# Designing a minibinder for aminoglycoside N(6')-acetyltransferase type 1

Target, the acetyltransferase from Eubacteriales: MDRNVVFASLKDIDDITIMALQLWPNNTYEGLKEELTEILNNEKERILLYKLEDEFIGFNHVAIRHDYVEGSNSSPVGFIEGIFVKENHRGKDIAKILVRSGEEWAKSRGCTQMGSDVEFHNVESYNFHKKIGYTEVNRIICFLKNIG

Starting binder, 94 residues: GLYPYKLQFMDFAESMYEGLMTAKTPEEVEEAMAVKRGEYEKLLRILQEALRRATTENDKAKLRYLISRLQATYPAYMRRFEALREELERRRAQ

The predicted pose of the binder on its target:
Amino acid sequence: MDRNVVFASLKDIDDITIMALQLWPNNTYEGLKEELTEILNNEKERILLYKLEDEFIGFNHVAIRHDYVEGSNSSPVGFIEGIFVKENHRGKDIAKILVRSGEEWAKSRGCTQMGSDVEFHNVESYNFHKKIGYTEVNRIICFLKNIG
Amino acid sequence: GLYPYKLQFMDFAESMYEGLMTAKTPEEVEEAMAVKRGEYEKLLRILQEALRRATTENDKAKLRYLISRLQATYPAYMRRFEALREELERRRAQ
């Protein structure tokens, strides 16, 4: 594992929550902090932090999933639940390092495949995954019709 | 919040996997399938009720996602249980 990457612990919870709000801004600080605290206490999930000079500048939230994962031929599957790098540190391969560290963790848990989701309209995340060697295996398209 | 529902789903999915890996006879497969069907139906009802009570779009989206994962996961594992049962029956006949 890269020497700048550390496993998150409860002491880091406020730093993680601030970054996670930027990734998921439709949450409250208190609600997201509670959820992240539960994630840190679950052995099937991990949050990896990239640390630069006493500052956390990105995270990768990974999990071990036993549910159905499109395209997989193994179980369990490692899965990227969320990835974030602070804007002023993008373009420096930090996200790639965080992804590789998460893949190493999932492999240590017996996984041979790593999955990730992208919302259909999230072009930046889609392009990132393709650049680091992930293959699109499915898309989710939501439809709505008013019939009244 | 909603993390207890996520945990229930994660635990259910893991228990499906464990059942598939530990059943050794067609009868054990049949019993596992029956138990997991009941657990699936109960969990689906719990999630649907939580969705009906949810008041924010963020919570509704999270619950809809969990329901969709549950509804994809259960049939996929049941097909694997069926295939295992057939293979075990074949081995018994040899």

The target site includes an acidic helix carrying E35 and E38, the nearby N42, K44 and E45, a stretch from R65 to Y68, and loops bearing N27 and S75. The binder meets it with helices 1 and 3. All structures and binding outcomes here come from computer prediction, and none has been measured. Mutations always refer to the binder.

## 1. L7I/E14D/A76V

Should this candidate bind worse than the starting design?

Result: Yes, it is predicted to bind worse, and it cannot be placed reliably on the target. Originally, binder L7 grazes target N42, A76 rests against target Y68, and E14 forms a salt bridge with target K44 while touching H66. Aspartate shortens that reach and the other mutations add branching near the backbone, but their effects cannot be separated.

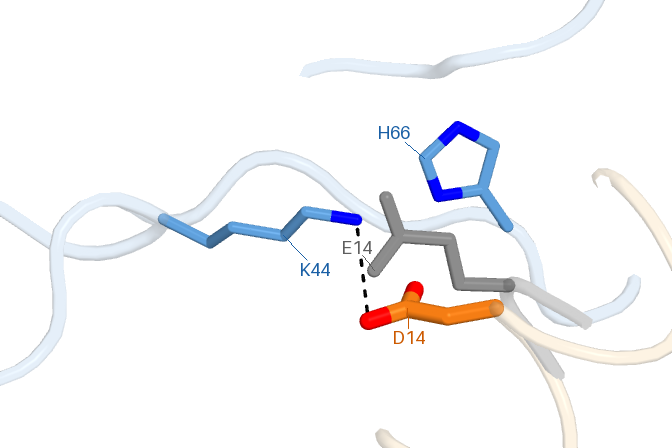
E14D near target K44 and H66, with the old side chain gray, the new one orange and target residues blue. Only one of the repeated predictions is pictured each time, with dashes for its possible hydrogen bonds; some don't hold up in repeat predictions, and the text doesn't count them.

## 2. Y3F/Y17W

How should this candidate rank against the starting design?

Result: Above it in predicted binding, so both mutations are carried forward. In helix 1, W17 keeps the tyrosine's contacts with target H66 and S75, reaches P76, and hydrogen bonds to the S75 backbone. F3, lacking a hydroxyl, loses the hydrogen bonds to target N42 and E45 and touches only E38. Binder M10 also loses target E45. The larger ring at 17 plausibly outweighs these losses, though neither mutation is tested alone.

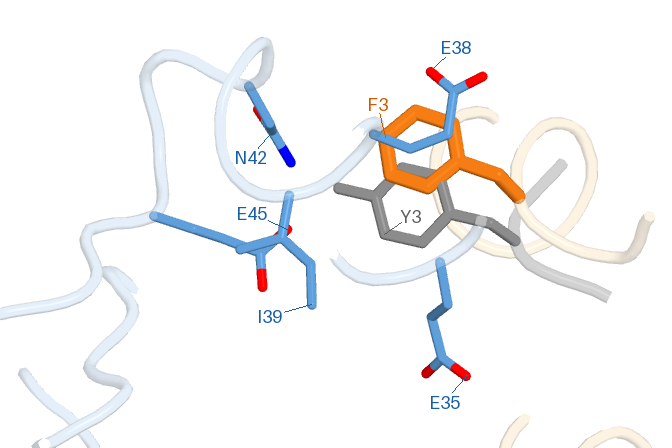
Y3F beside target E35, E38, I39, N42 and E45.

## 3. F3Y/E18K/K42A

True or false: these mutations weaken binding relative to the best design so far.

Result: False, predicted binding becomes far stronger, and all three are kept. The restored Y3 again hydrogen bonds to target N42 and E45 and lies against I39 as well as E38. Binder M10 regains target E45, and binder N58 gains contact with target N26. Binder positions 18 and 42 make no lasting target contact before or after. The hydroxyl is the most visible explanation, but removing an acid at 18 could also help near an acidic site.

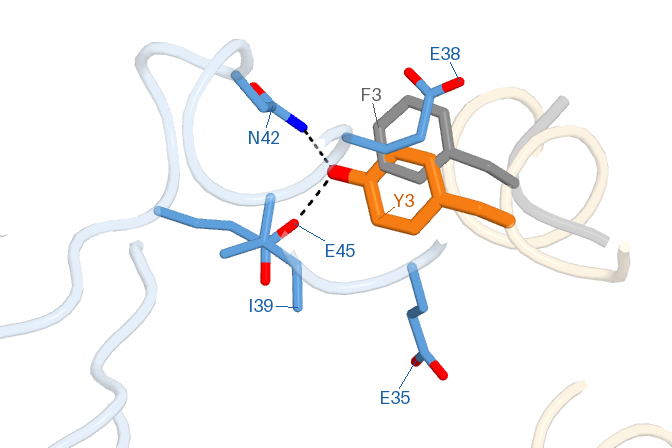
F3Y beside target E35, E38, I39, N42 and E45.

## 4. V35I/R37K/K62R

Should this candidate bind worse than the best design so far?

Result: Yes, the prediction is worse. In helix 3, K62 both pairs with target E35 and hydrogen bonds to N27. Arginine keeps only the salt bridge, perhaps because its broader tip suits the spot less well. Binder positions 35 and 37, in helix 2, stay clear of the target, although indirect effects are possible.

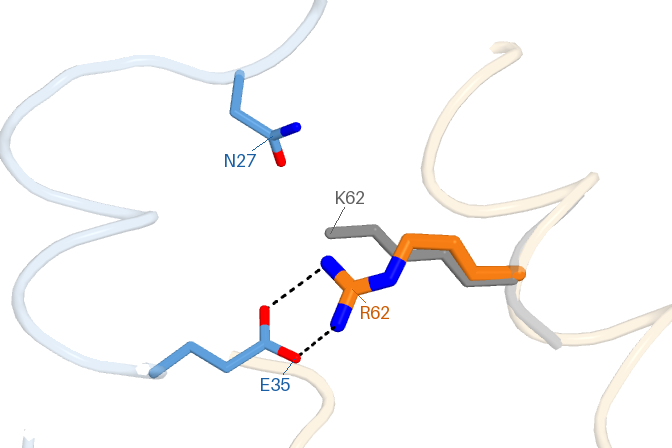
K62R with target N27 and E35.

## 5. E82A/E89A

Where should this candidate rank against the best design so far?

Result: Level with it in predicted binding, and the mutations are not kept. Neither helix 3 position engages the target, as glutamate or as alanine, which probably explains why removing these charges matters little.

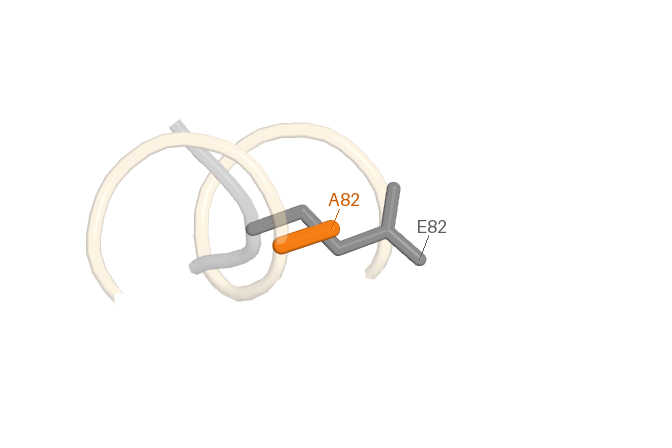
E82A, with no target residue close enough to draw.

## 6. F9R/A13D/E14D

True or false: this candidate is a weaker binder than the best design so far.

Result: True, it is predicted to be far weaker, with no dependable bound arrangement. Before mutation, binder F9 and A13 sit against target D67, A13 also touches H66, and E14 bridges to K44. An aspartate at 13 would put like charges together, a plausible problem, but the lost ring at 9 and shorter acid at 14 may contribute.

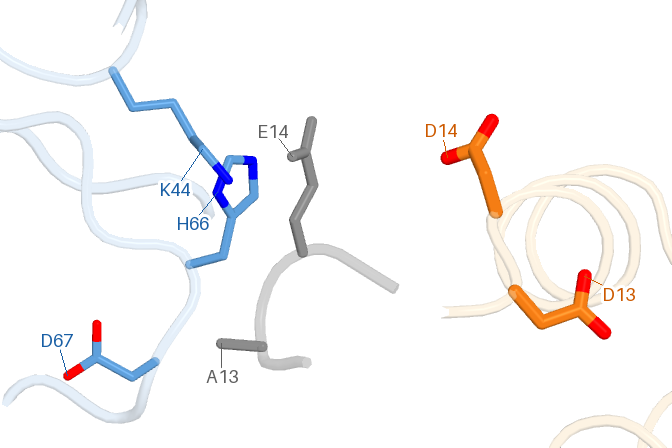
E14D and A13D laid onto the earlier design's pose, with target K44, H66 and D67.

## 7. A13M/R69T/R80K

Is this candidate expected to bind worse than the best design so far?

Result: Yes, far worse, and its position on the target is uncertain. Binder R69 had formed a salt bridge with target D67, despite lying against the like-charged target R65. Threonine cannot supply that charge, and methionine may crowd the space A13 occupied beside target H66 and D67. Binder R80 had only brushed target S75.

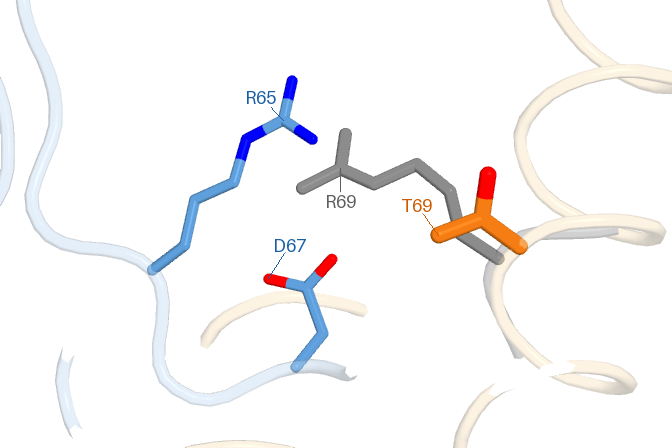
R69T laid onto the earlier design's pose, with target R65 and D67.

## 8. D11K/Y65K/T73I

How should this candidate rank against the best design so far?

Result: Far below it in predicted binding. Reversing the charge at binder 11 removes a salt bridge to target K44. Binder I73 touches target D67 and Y68 but lacks threonine's hydrogen bond to the Y68 backbone. Binder K65 trades a hydrogen bond with target R65 for a salt bridge with D117, and binder N58 loses target N26 and N27. The new charge pair apparently cannot offset these losses.

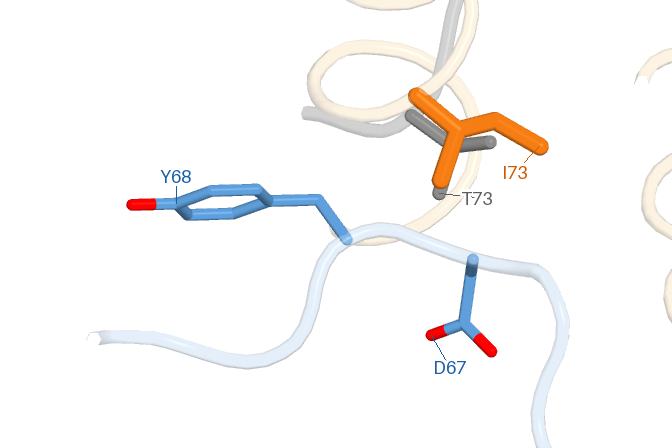
T73I with target D67 and Y68.

## 9. L7K/E89R

True or false: these mutations weaken the best design so far.

Result: False, predicted binding hardly moves, and they are not adopted. Binder K7 skims target N42 just as leucine did, and binder 89 remains out of contact. Binder Y3 gains some packing against target E45 without evident benefit. Both mutated positions seem peripheral.

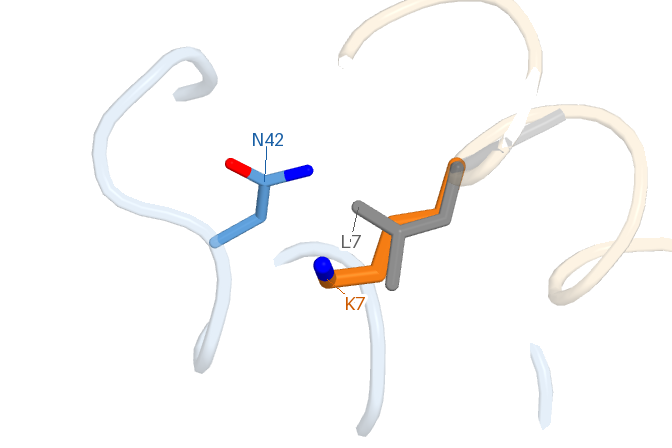
L7K near target N42.

## 10. M10K/A13S/T73Y

Should this candidate bind worse than the best design so far?

Result: Yes, the prediction is far worse and yields no trustworthy placement. Binder M10 had nestled against target K44 and E45, where lysine would bring a charge beside both. Serine adds polarity at 13, facing target H66 and D67, and tyrosine puts a large ring where T73 bonded to the target Y68 backbone. Any of these could be responsible.

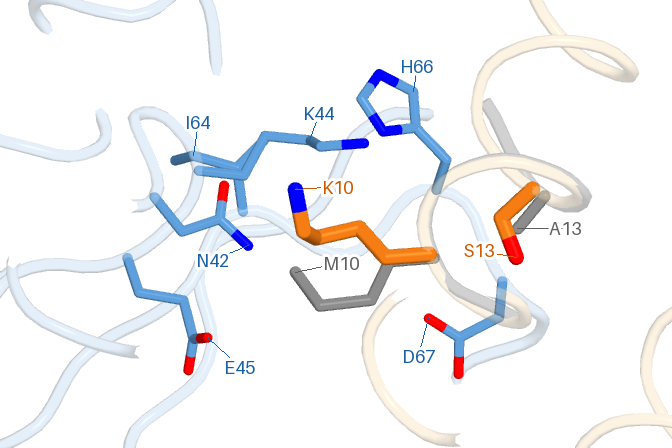
M10K and A13S laid onto the earlier design's pose, with target N42, K44, E45, I64, H66 and D67.

## 11. Y3W/N58E/A72K

Where does this candidate rank against the best design so far?

Result: Far below it in predicted binding. Binder W3 touches target E38 and N42 but loses I39 and tyrosine's hydrogen bonds. Binder E58 only grazes target N27, whereas asparagine, which can donate hydrogen bonds, held N27 and the N26 backbone. Binder K62 and Y65 lose their hydrogen bonds too. Binder K72 stays against target Y68 and adds a salt bridge to target E70, seemingly too little compensation.

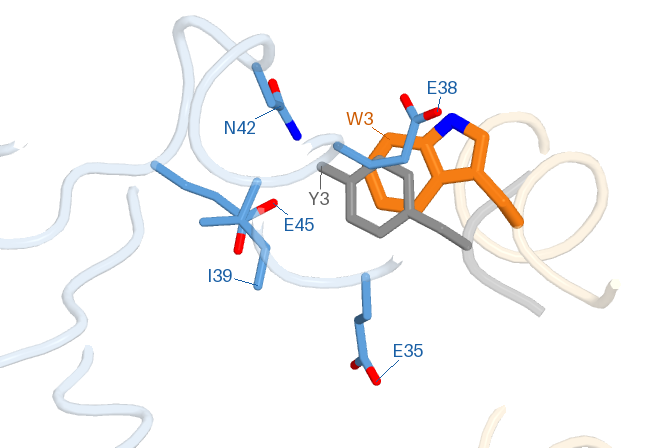
Y3W beside target E35, E38, I39, N42 and E45.

## 12. M10Q/E14D/N58Y

True or false: this candidate binds more weakly than the best design so far.

Result: True, far more weakly in the prediction. Binder Q10 keeps target K44 but exchanges E45 for a hydrogen bond to N42. Binder D14 still bridges to target K44 and hydrogen bonds to H66, but loses glutamate's packing. Binder Y58 holds target N27 without N26. Elsewhere, binder A76 gains target Y68, while binder D11, W17 and K62 lose target K44, P76 and N27 respectively. The scattered losses suggest a shifted fit.

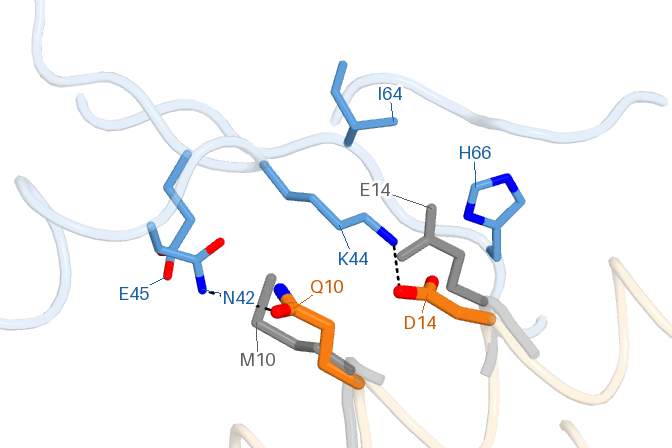
M10Q and E14D with target N42, K44, E45, I64 and H66.

## 13. F9M/A13V/Y77R

Should this candidate bind worse than the best design so far?

Result: Yes, it is predicted to bind far worse and has no reliable docked structure. Binder Y77 had hydrogen bonded to target S75 and the H66 backbone, a geometry that flexible arginine may not reproduce. The mutations at 9 and 13 also reshape the surface facing target D67, so the cause remains open.

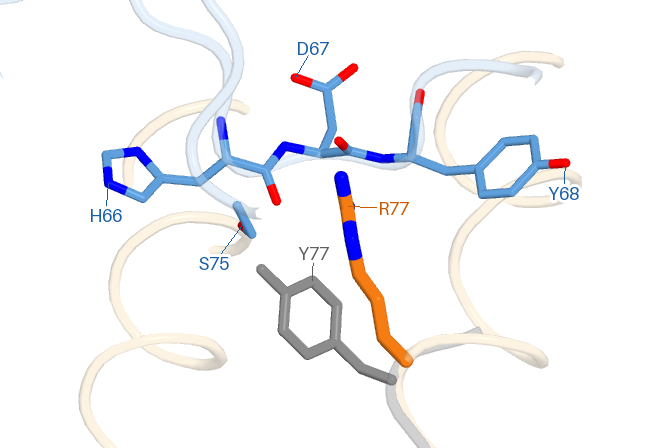
Y77R laid onto the earlier design's pose, with target H66, D67, Y68 and S75.

## 14. K6Y/A72L

How should this candidate rank against the best design so far?

Result: Below it in predicted binding. Binder Y6 leans on target E45 but cannot form lysine's salt bridge, a likely cost. Binder L72 touches target Y68, as alanine did. Binder M10 also loses target E45, and binder Y65 its hydrogen bond to target R65.

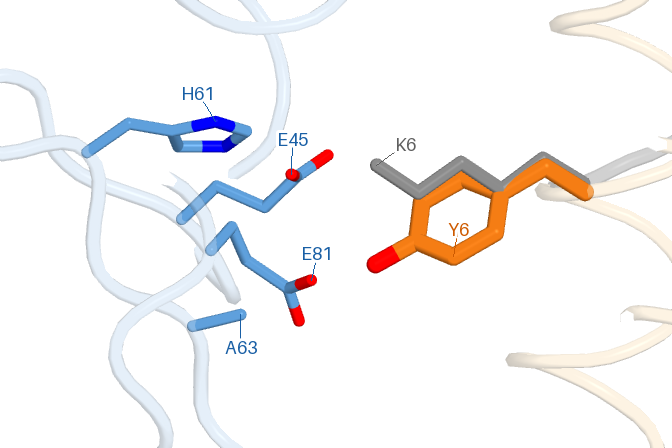
K6Y with target E45, H61, A63 and E81.

## 15. K6N/Y65D/A72W

True or false: these mutations weaken the best design so far.

Result: True, predicted binding is far weaker. Binder N6 gives up the salt bridge to target E45 and only brushes E35. Binder D65 loses the hydrogen bond to target R65 and finds no other partner, while binder N58 loses target N26. Binder W72 still meets target Y68, but its bulk brings no new partner.

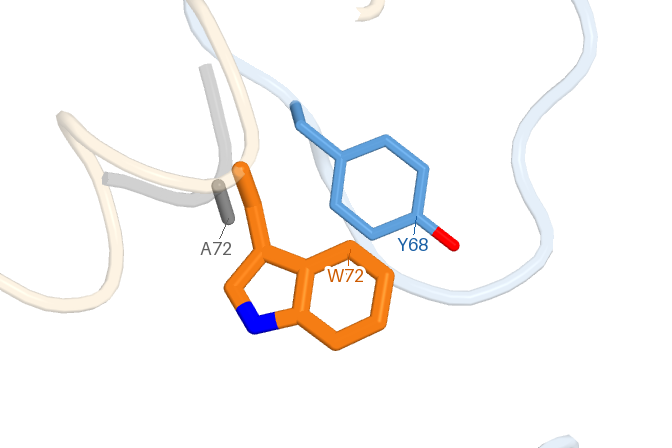
A72W beside target Y68.

## 16. Y3R/M10Y/E14T

Should this candidate bind worse than the best design so far?

Result: Yes, far worse by prediction, with no convincing placement. Arginine at binder 3 might seem suited to target E38 and E45, but it replaces a ring and hydroxyl that engaged both, along with I39 and N42. The other mutations replace M10's flexible chain and E14's charge, both next to target K44. Their individual costs are unknown.

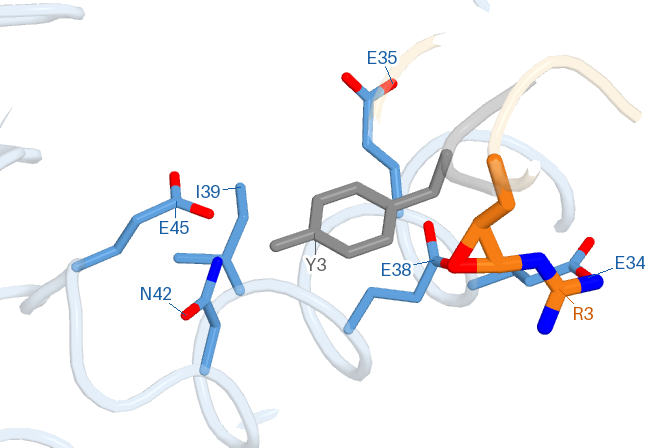
Y3R with target E34, E35, E38, I39, N42 and E45.

## What this target wants

The best design overall is candidate 3, which differs from the start by Y17W/E18K/K42A. It is predicted to bind far better than the start, with a confidently modelled interface.

Final binder: GLYPYKLQFMDFAESMWKGLMTAKTPEEVEEAMAVKRGEYEALLRILQEALRRATTENDKAKLRYLISRLQATYPAYMRRFEALREELERRRAQ

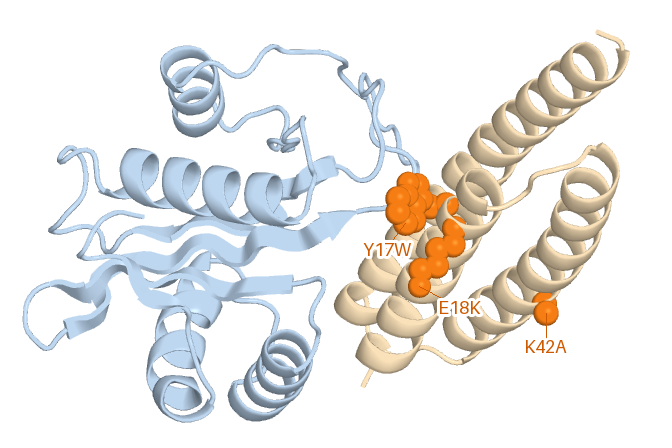
The final complex, with the target pale blue, the binder pale orange and side chains that differ from the start as orange spheres.

On binder helix 1, the predictions favor tyrosine at 3, with its ring against target E38 and I39 and its hydroxyl toward N42 and E45. They favor tryptophan at 17 for target H66, S75 and P76. Between these, binder K6 pairs with target E45, and binder D11 and E14 with target K44. Binder F9, M10 and the small A13 supply nonpolar packing.

On helix 3, they favor precise polar contacts: binder N58 with target N26 and N27, binder K62 with target N27 and E35, binder Y65 with target R65, and binder R69 with target D67. Binder T73 and Y77 use their hydroxyls to reach the target backbone at Y68 and H66. Alanine is enough at binder 72, while binder 7, 82 and 89 appear tolerant.

The predictions argue against enlarging A13, shortening E14, removing the charges that face target K44, E45 and D67, or giving up hydrogen bonds for bulk. Because every candidate combines mutations, these single-position preferences remain inferences.